Designing a minibinder against UPF0473 protein GXX53_01210

The binder covers a surface made mostly of strands, with a hydrophobic middle and acidic loops at its edges. That surface belongs to the UPF0473 protein GXX53_01210 from Tissierellia bacterium, and the sequence given may be just one domain.

Target sequence: MRDKIVLLDEMGNEVEFEVVMKFGLDDSDYAVLLPVDDLENEMFLRFEIDENGKPILVPLDEYDKEYEVVKETYEEFKRERLQ

Starting binder, 73 residues: RRIRRSNGPYDDPRIFAFLLVDALARLAPGRGELVARLRERVEAAEEGEYEEILRILIRSVAEAMEARRRARQ

Here is the predicted structure of the unmutated complex.
């Protein structure tokens, strides 16, 4: 969450992103990506194993049932770090 | 119900990078040139280069997720 990343857009401009964390919740594992210059646009993804046993990364969007639980978990983590 | 440490093969930065490339390919079919360049970087990367490559991939996936969300509207 405290790491920062410098990326380039299609025009070659530098854009910083903060890699937040990977965490587990119950039987699932998740990743949180947070752009440094857009703190309202955090991205949540779920780690899964496909039918062939290969790990994949599946994006969550706001209509996924677990989105709110994952976001709440992330927000709770943020509050504890500020203490 | 509580946060725990993640476990599994995706803790390896090389594996995580390939996961992001695969996700990007599915999310951004219109960005084939970018996907191909990033896949080549991951394939050719030395052990010390994965942190930089991950930064690039994370941004690309985030942009693709935003584009997907807008396309649904």
């Amino acid at each position: 969450m405290r790491d920062k990343i410098v990326l380039l857009d299609e025009m070659g401009n530098e854009v910083e992103f903060e890699v937040v964390m990977k965490f587990g919740l119950d039987d699932s594992d998740y990743a949180v990506l947070l752009p440094v210059d857009d703190l309202e646009n955090e991205m949540f993804l779920r780690f899964e194993i496909d039918e062939n046993g290969k790990p994949i990364l599946v994006p969550l969007d706001e209509y996924d049932k677990e989105y709110e639980v994952v976001k709440e978990t992330y927000e709770e983590f943020k509050r504890e770090r500020l203490q | 119900r509580r946060i725990r440490r993640s476990n599994g093969p995706y803790d390896d930065p090389r594996i995580f990078a390939f996961l992001l490339v695969d996700a990007l390919a599915r999310l951004a079919p219109g960005r084939g040139e970018l996907v191909a360049r990033l896949r080549e970087r991951v394939e050719a990367a030395e052990e010390g280069e994965y942190e930089e490559i991950l930064r690039i991939l994370i941004r690309s996936v985030a942009e693709a997720m935003e584009a997907r969300r807008r396309a649904r509207q």

The binder initially meets the target through its N-terminal loop, helix 1 and helix 3. All structures and outcomes here come from computation, and none has been measured. Each mutant carries swaps in the binder and is built from, and compared with, the best design so far, called the incumbent.

Q: What does R5I/R55Q do to the predicted affinity for the target?

A: Nothing meaningful, so the starting design stays. In the binder's loop, I5 trades a glancing contact with target G24 for packing against target F77. On helix 3, Q55 gives up target I5 and L7 and only grazes target D3 and V36. The binder shifts, and gains may offset losses.

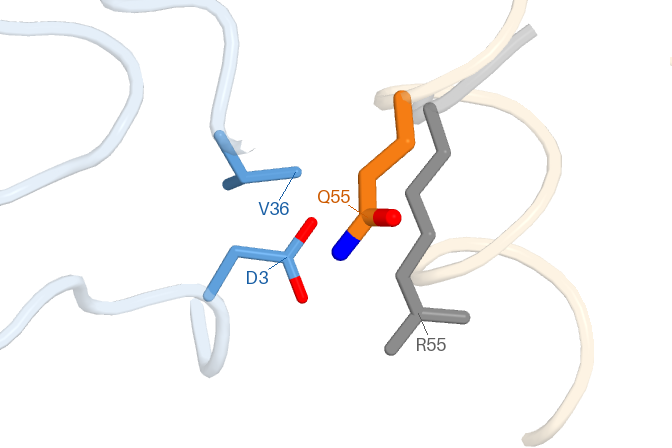
R55Q near target D3 and V36, with the old binder overlaid on the new pose, the old side chain gray, the new one orange and target residues blue. The close-ups each come from a single predicted structure, whose polar contacts are dashed; the discussion ignores those that don't recur across predictions.

Q: How is S6V/A62L expected to bind compared with the incumbent?

A: Far more tightly, and it becomes the incumbent. Loop residue V6 sits against target K22, F23 and D29, as serine did. On helix 3, L62 keeps alanine's contact with target M43 and also reaches target L33 and P35. Both swaps plausibly bury more nonpolar surface, but neither can be credited alone.

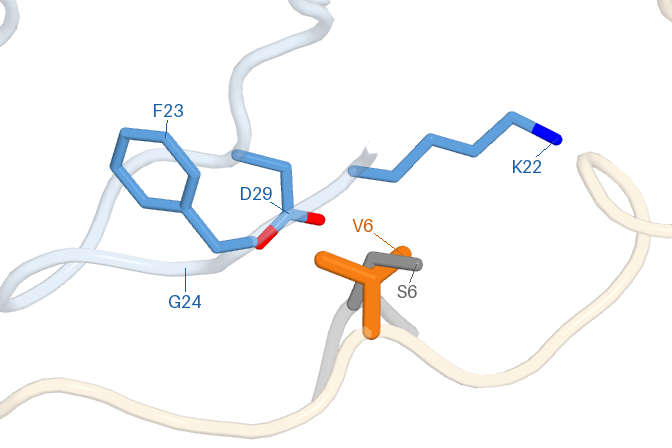
S6V beside target K22, F23, G24 and D29.

Q: Would L27W/L62W tighten or loosen the modelled grip?

A: Loosen it greatly. On helix 1, W27 meets target P59 just as leucine did. W62 gains a hydrogen bond to the backbone of target N41 but loses target L33, and binder L19, V61 and M65 each lose some packing. The large rings may hold the helices away from the strands.

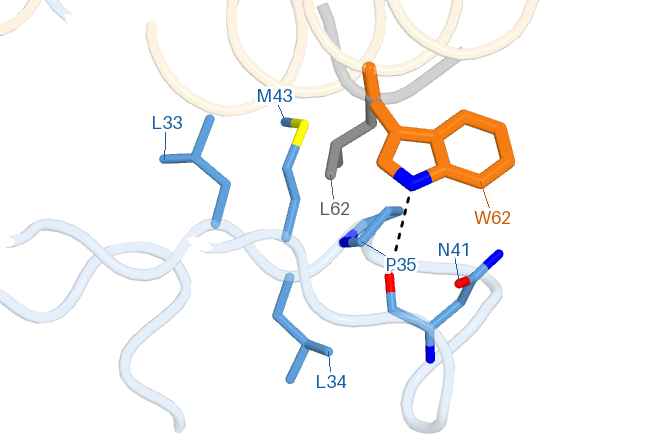
L62W among target L33, P35, N41 and M43.

Q: How does V6N/R55M alter the predicted interaction?

A: It diminishes it. Binder M55 finds target V19, where arginine had no lasting partner in the incumbent, but N6 only skims the patch around target K22 and F23 that valine covered. A polar amide probably suits that spot less well.

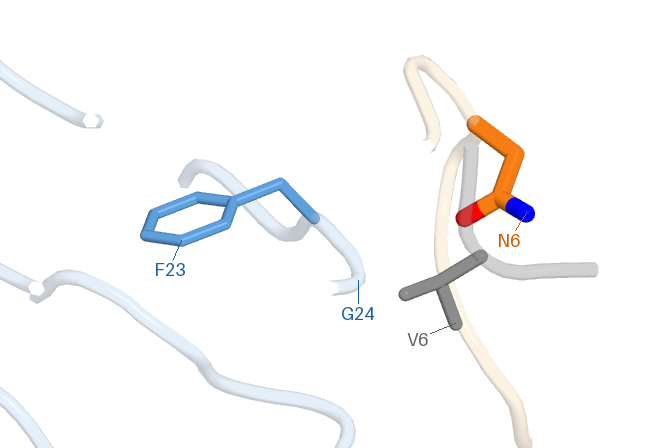
V6N near target F23 and G24, with the old binder overlaid on the new pose.

Q: Does R2H/L19V reduce the predicted affinity?

A: Yes, sharply. No reliable bound arrangement emerges, so the new contacts are unknown. In the incumbent, loop residue R2 bonds through its backbone to target D26, while L19 on helix 1 rests on target F47, P55, I56 and L57. Valine may be too short for that patch.

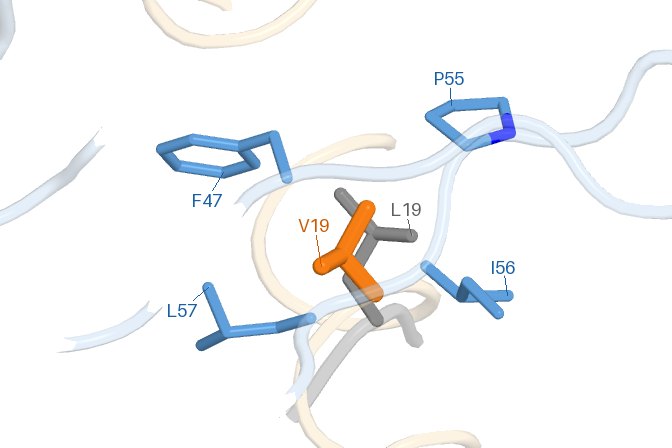
L19V with target F47, P55, I56 and L57.

Q: I'm considering ordering R4K/R55G. Is it predicted to bind better or worse than the incumbent?

A: Far worse, and its placement is uncertain. The incumbent's R4 forms a salt bridge with target D29 and hydrogen bonds to the backbone of target D26 and S28. Lysine keeps the charge but probably cannot reproduce that network, and glycine may also destabilize helix 3.

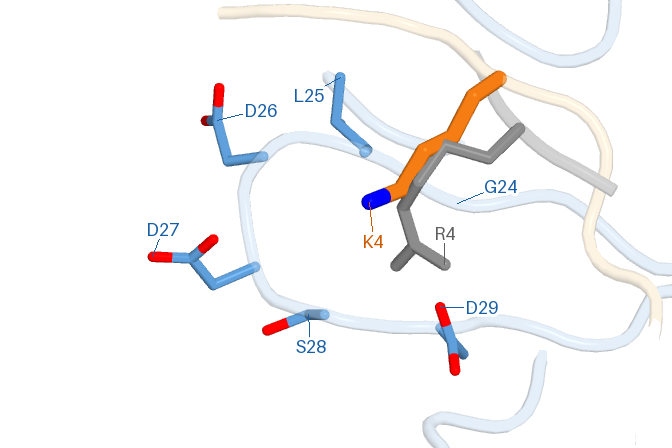
R4K with target G24, D26, S28 and D29.

Q: What does R2M/R55L do to the computed affinity?

A: It lowers it greatly, leaving no dependable model of the complex. The old contacts do not explain this: binder R2 holds target D26 through backbone atoms that methionine also has, and R55 has no consistent partner.

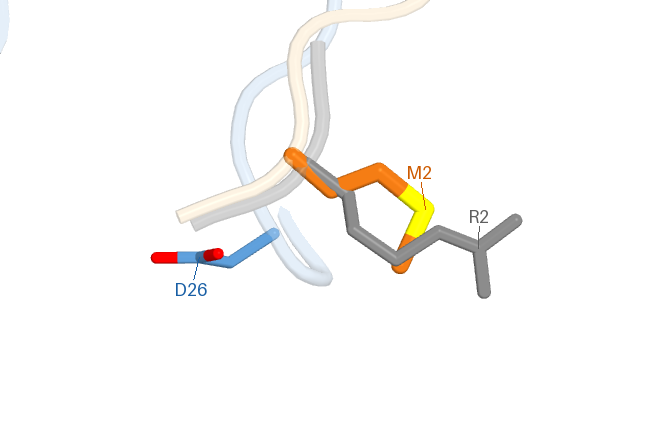
R2M beside target D26.

Q: How is L19M/R55I predicted to bind relative to the incumbent?

A: Much more weakly. M19 touches the same target residues as leucine, and I55, like arginine, makes no sustained contact. Binder F16 leaves target K22 and binder E66 loses its hydrogen bond to target N41, but these changes hardly account for so large a drop.

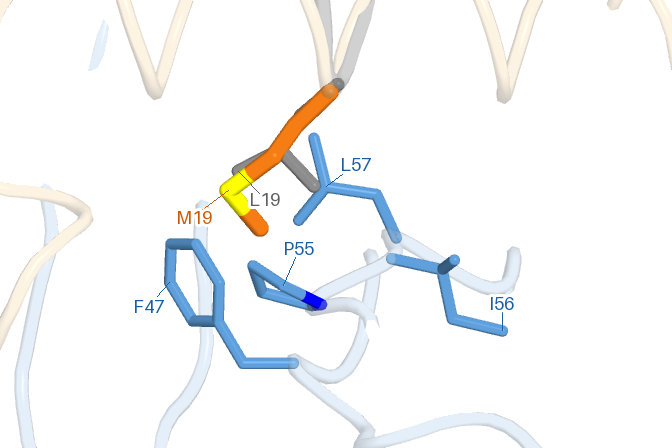
L19M against target F47, P55, I56 and L57.

Q: Would E66A/Q73E tighten or loosen the predicted grip?

A: Probably neither, so the incumbent stays. On helix 3, A66 loses the hydrogen bond to target N41 and most of the contact with target M43. The binder's last residue stays unengaged either way. A new salt bridge from binder R69 to target E62 may compensate.

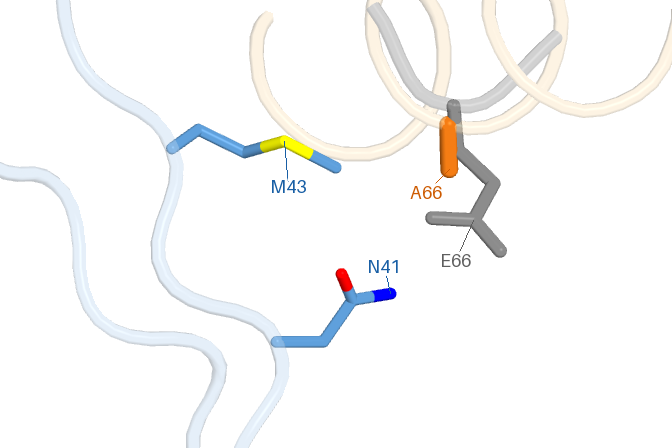
E66A near target N41 and M43.

Q: How does L19F/L62R change the modelled interaction?

A: It weakens it severely, and the binder cannot be placed with confidence. Both leucines lay on nonpolar patches, L19 around target F47 and L62 against target L33, P35 and M43. A rigid ring may fit the first poorly, and a long charged chain the second.

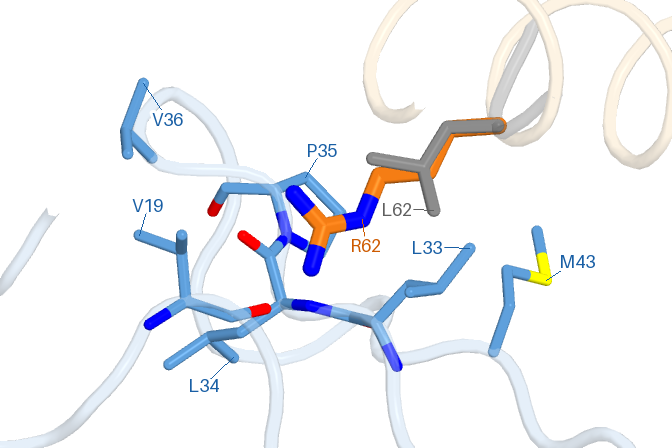
L62R near target L33, P35 and M43, with the mutant overlaid on the earlier design's pose.

Q: Does F16Y/L27F reduce the expected affinity?

A: Yes, by a wide margin. On helix 1, F16 lay among target V20, K22, F47 and L57; tyrosine keeps only L57 of these and picks up target V19 as the binder shifts. F27 still meets target P59. The added hydroxyl may be hard to bury, though the swaps are not tested separately.

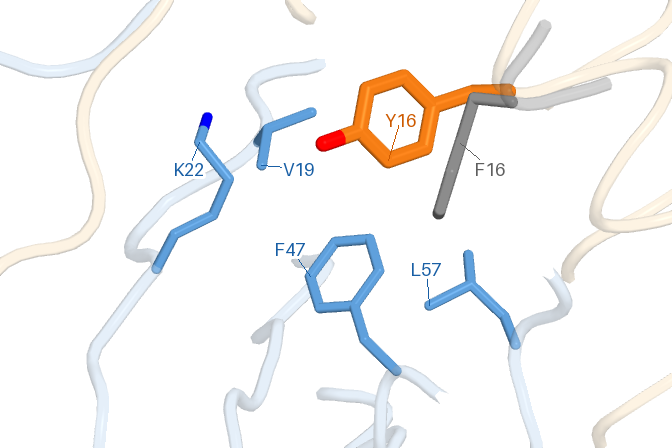
F16Y with target V19, K22, F47 and L57, the old binder overlaid on the new pose.

Q: If I order R55K/R72Q, should I expect better or worse binding than the incumbent's?

A: Much worse, according to the prediction. K55 gains contact with target V6 and L7, but Q72, at the end of helix 3, drops the salt bridge to target D61. Binder F16 also loses target L57. Removing a positive charge beside an acidic loop may contribute.

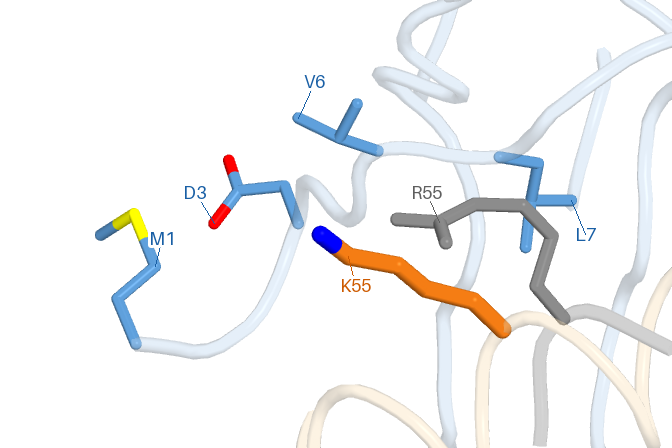
R55K near target M1, D3, V6 and L7.

Q: What does D22Q/R69Y do to the predicted affinity?

A: It cuts it steeply, and no trustworthy complex results. On helix 1, D22 had a salt bridge with target K54, and on helix 3, R69 had a hydrogen bond to target N41. Both swaps remove a charge, which may undo these polar links.

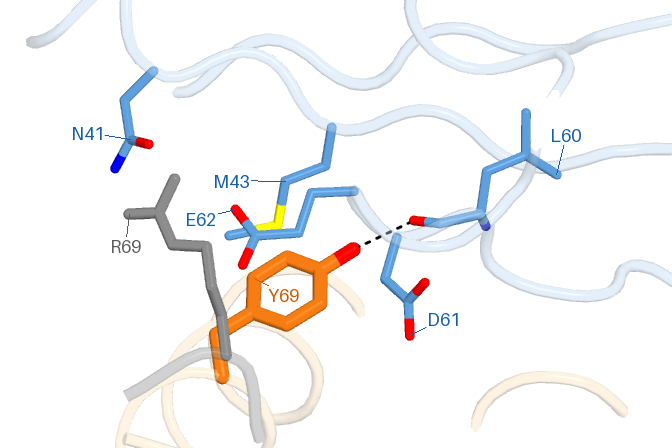
R69Y with target N41, M43, D61 and E62.

Q: How does the computed binding of Y10F/R55K compare with the incumbent's?

A: It is far weaker. Loop residue F10 stays against target K22 and F47 and adds target L57, but the backbone hydrogen bond to K22 disappears. K55 merely brushes target L7, and binder F16 loses target F47. Both mutants containing R55K fare badly, so the missing hydroxyl need not be the cause.

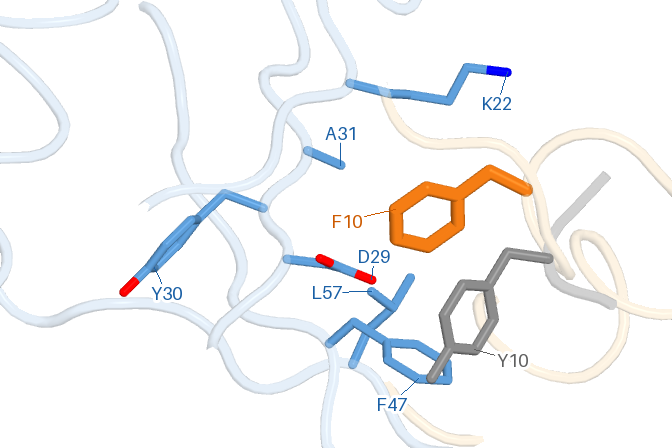
Y10F among target K22, D29, F47 and L57.

Q: Would R2N/L62S tighten or loosen the modelled grip?

A: Tighten it, and this mutant takes over as incumbent, retaining V6. N2 preserves the backbone bonds to target D26. S62 gives up target L33 and P35 but keeps M43 and hydrogen bonds to target N41, while binder F16 and L20 now cover L33. A small polar residue may suit this border between strand and loop, although the swaps share the credit.

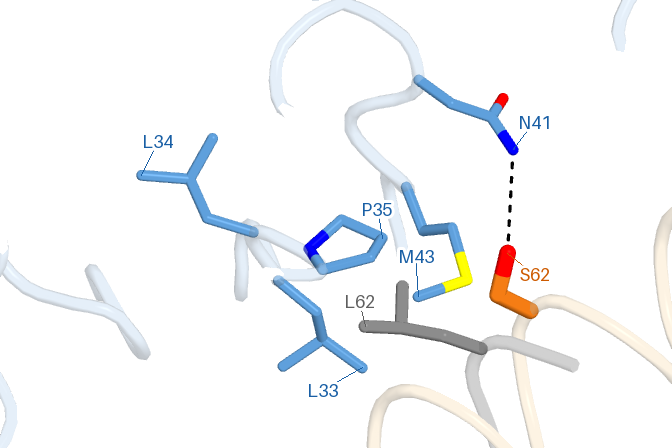
L62S beside target L33, P35, N41 and M43.

Q: How does L19M/A23L alter the predicted interaction?

A: It enhances it, and both helix 1 swaps join the incumbent. M19 holds target F47, P55 and L57 and adds I56, which leucine no longer reached. A23 only grazed target L57, whereas L23 settles on target P59 as binder L27 leaves it. L19M fared badly alongside R55I, so its effect may depend on context, or its partner swaps may decide the outcomes.

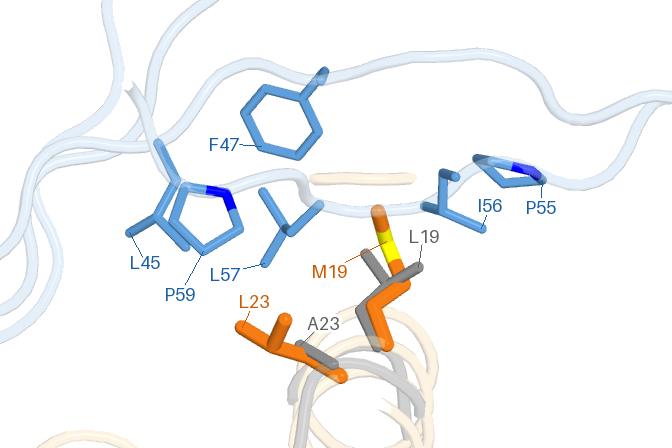
L19M/A23L against target F47, P55, I56, L57 and P59.

Q: Does N7P/I58V reduce the computed affinity?

A: Yes, it falls. Loop position 7 has no regular target partner before or after, and V58 on helix 3 meets target V19, L33 and P35 as isoleucine did. The contacts give no clear reason, though proline may constrain the loop or valine may fill the space less fully.

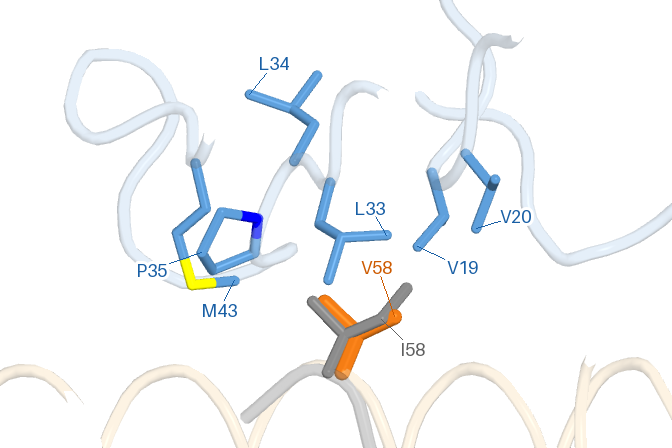
I58V with target V19, L33 and P35.

Q: Before I order V61Y/S62T, is it predicted to bind better or worse than the incumbent?

A: Worse. On helix 3, V61 scarcely reached target M43, while Y61 spreads across target L33, M43, L45 and P59. Next door, T62 keeps M43 but loses target P35 and the hydrogen bond to target N41. Those losses, or crowding by the ring, may outweigh the extra packing.

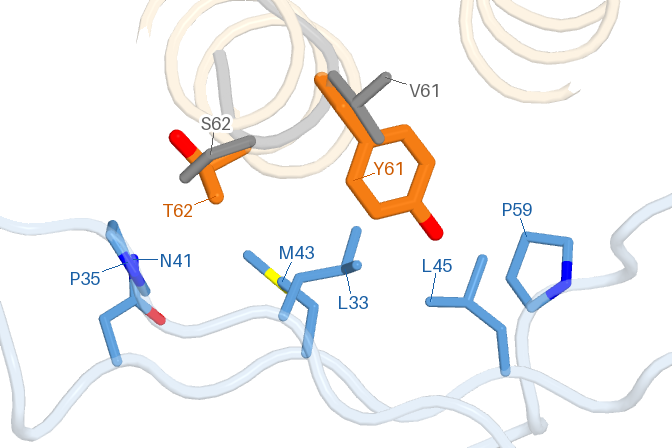
V61Y/S62T among target L33, P35, N41, M43, L45 and P59.

Q: What does R55A/M65D do to the expected affinity?

A: It lowers it a great deal. A55 retains little of arginine's contact with target V36. Further along helix 3, M65 spanned target M43 and P59, but D65 reaches only M43. A carboxylate on this nonpolar patch is probably costly, though either swap could contribute.

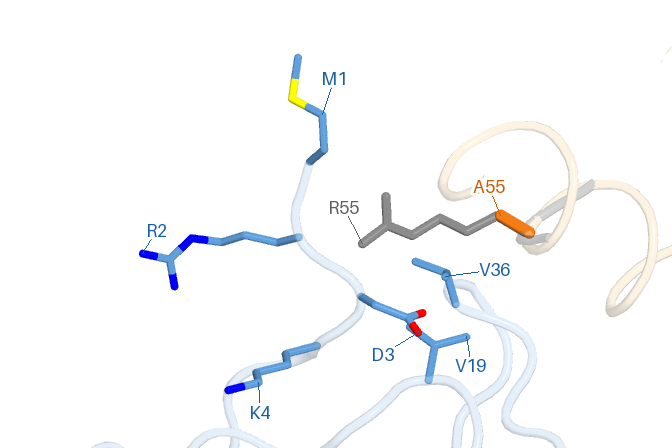
R55A near target D3, V19 and V36.

The best design overall is the incumbent produced by L19M/A23L. It differs from the start by R2N/S6V/L19M/A23L/A62S and is predicted to bind far better, with a confidently modelled interface.

Final binder: RNIRRVNGPYDDPRIFAFMLVDLLARLAPGRGELVARLRERVEAAEEGEYEEILRILIRSVSEAMEARRRARQ

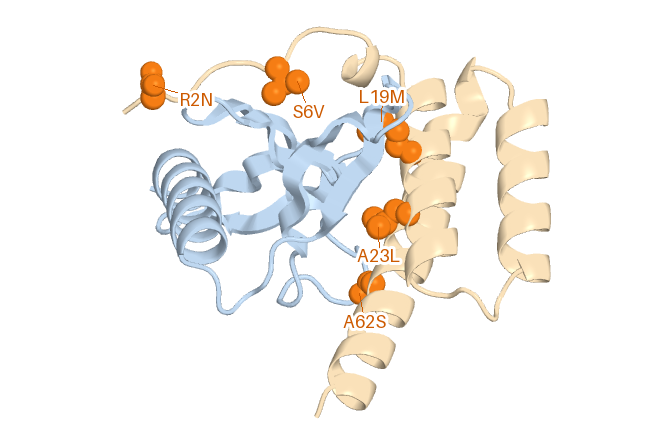
The whole final complex, with the target pale blue, the binder pale orange and side chains that differ from the start as orange spheres.

The predictions favor a binder whose N-terminal loop pairs with the target's backbone at G24 and D26. In that loop they favor arginine at 4 for target D29, a compact nonpolar valine at 6, and tyrosine at 10 beside target K22 and F47. On helix 1, the preferred combination is F16, M19 and L23, covering the hydrophobic stretch formed by target F47, L57 and P59, with acidic D22 facing target K54. On helix 3, it is nonpolar I58 and M65, a small serine at 62 that can hydrogen bond to target N41, and arginines near the target's acidic loops.

Because every mutant pairs its swaps, the cautions about single positions are inferences. The predictions discourage tryptophan or arginine at binder position 62, aromatic rings at 19, 27 and 61, a hydroxyl on the ring at 16, shorter side chains at 19 and 58, and an acid at 65. They also favor keeping binder R55 despite its variable contacts, since every mutant replacing it fares worse except R5I/R55Q, which merely holds level.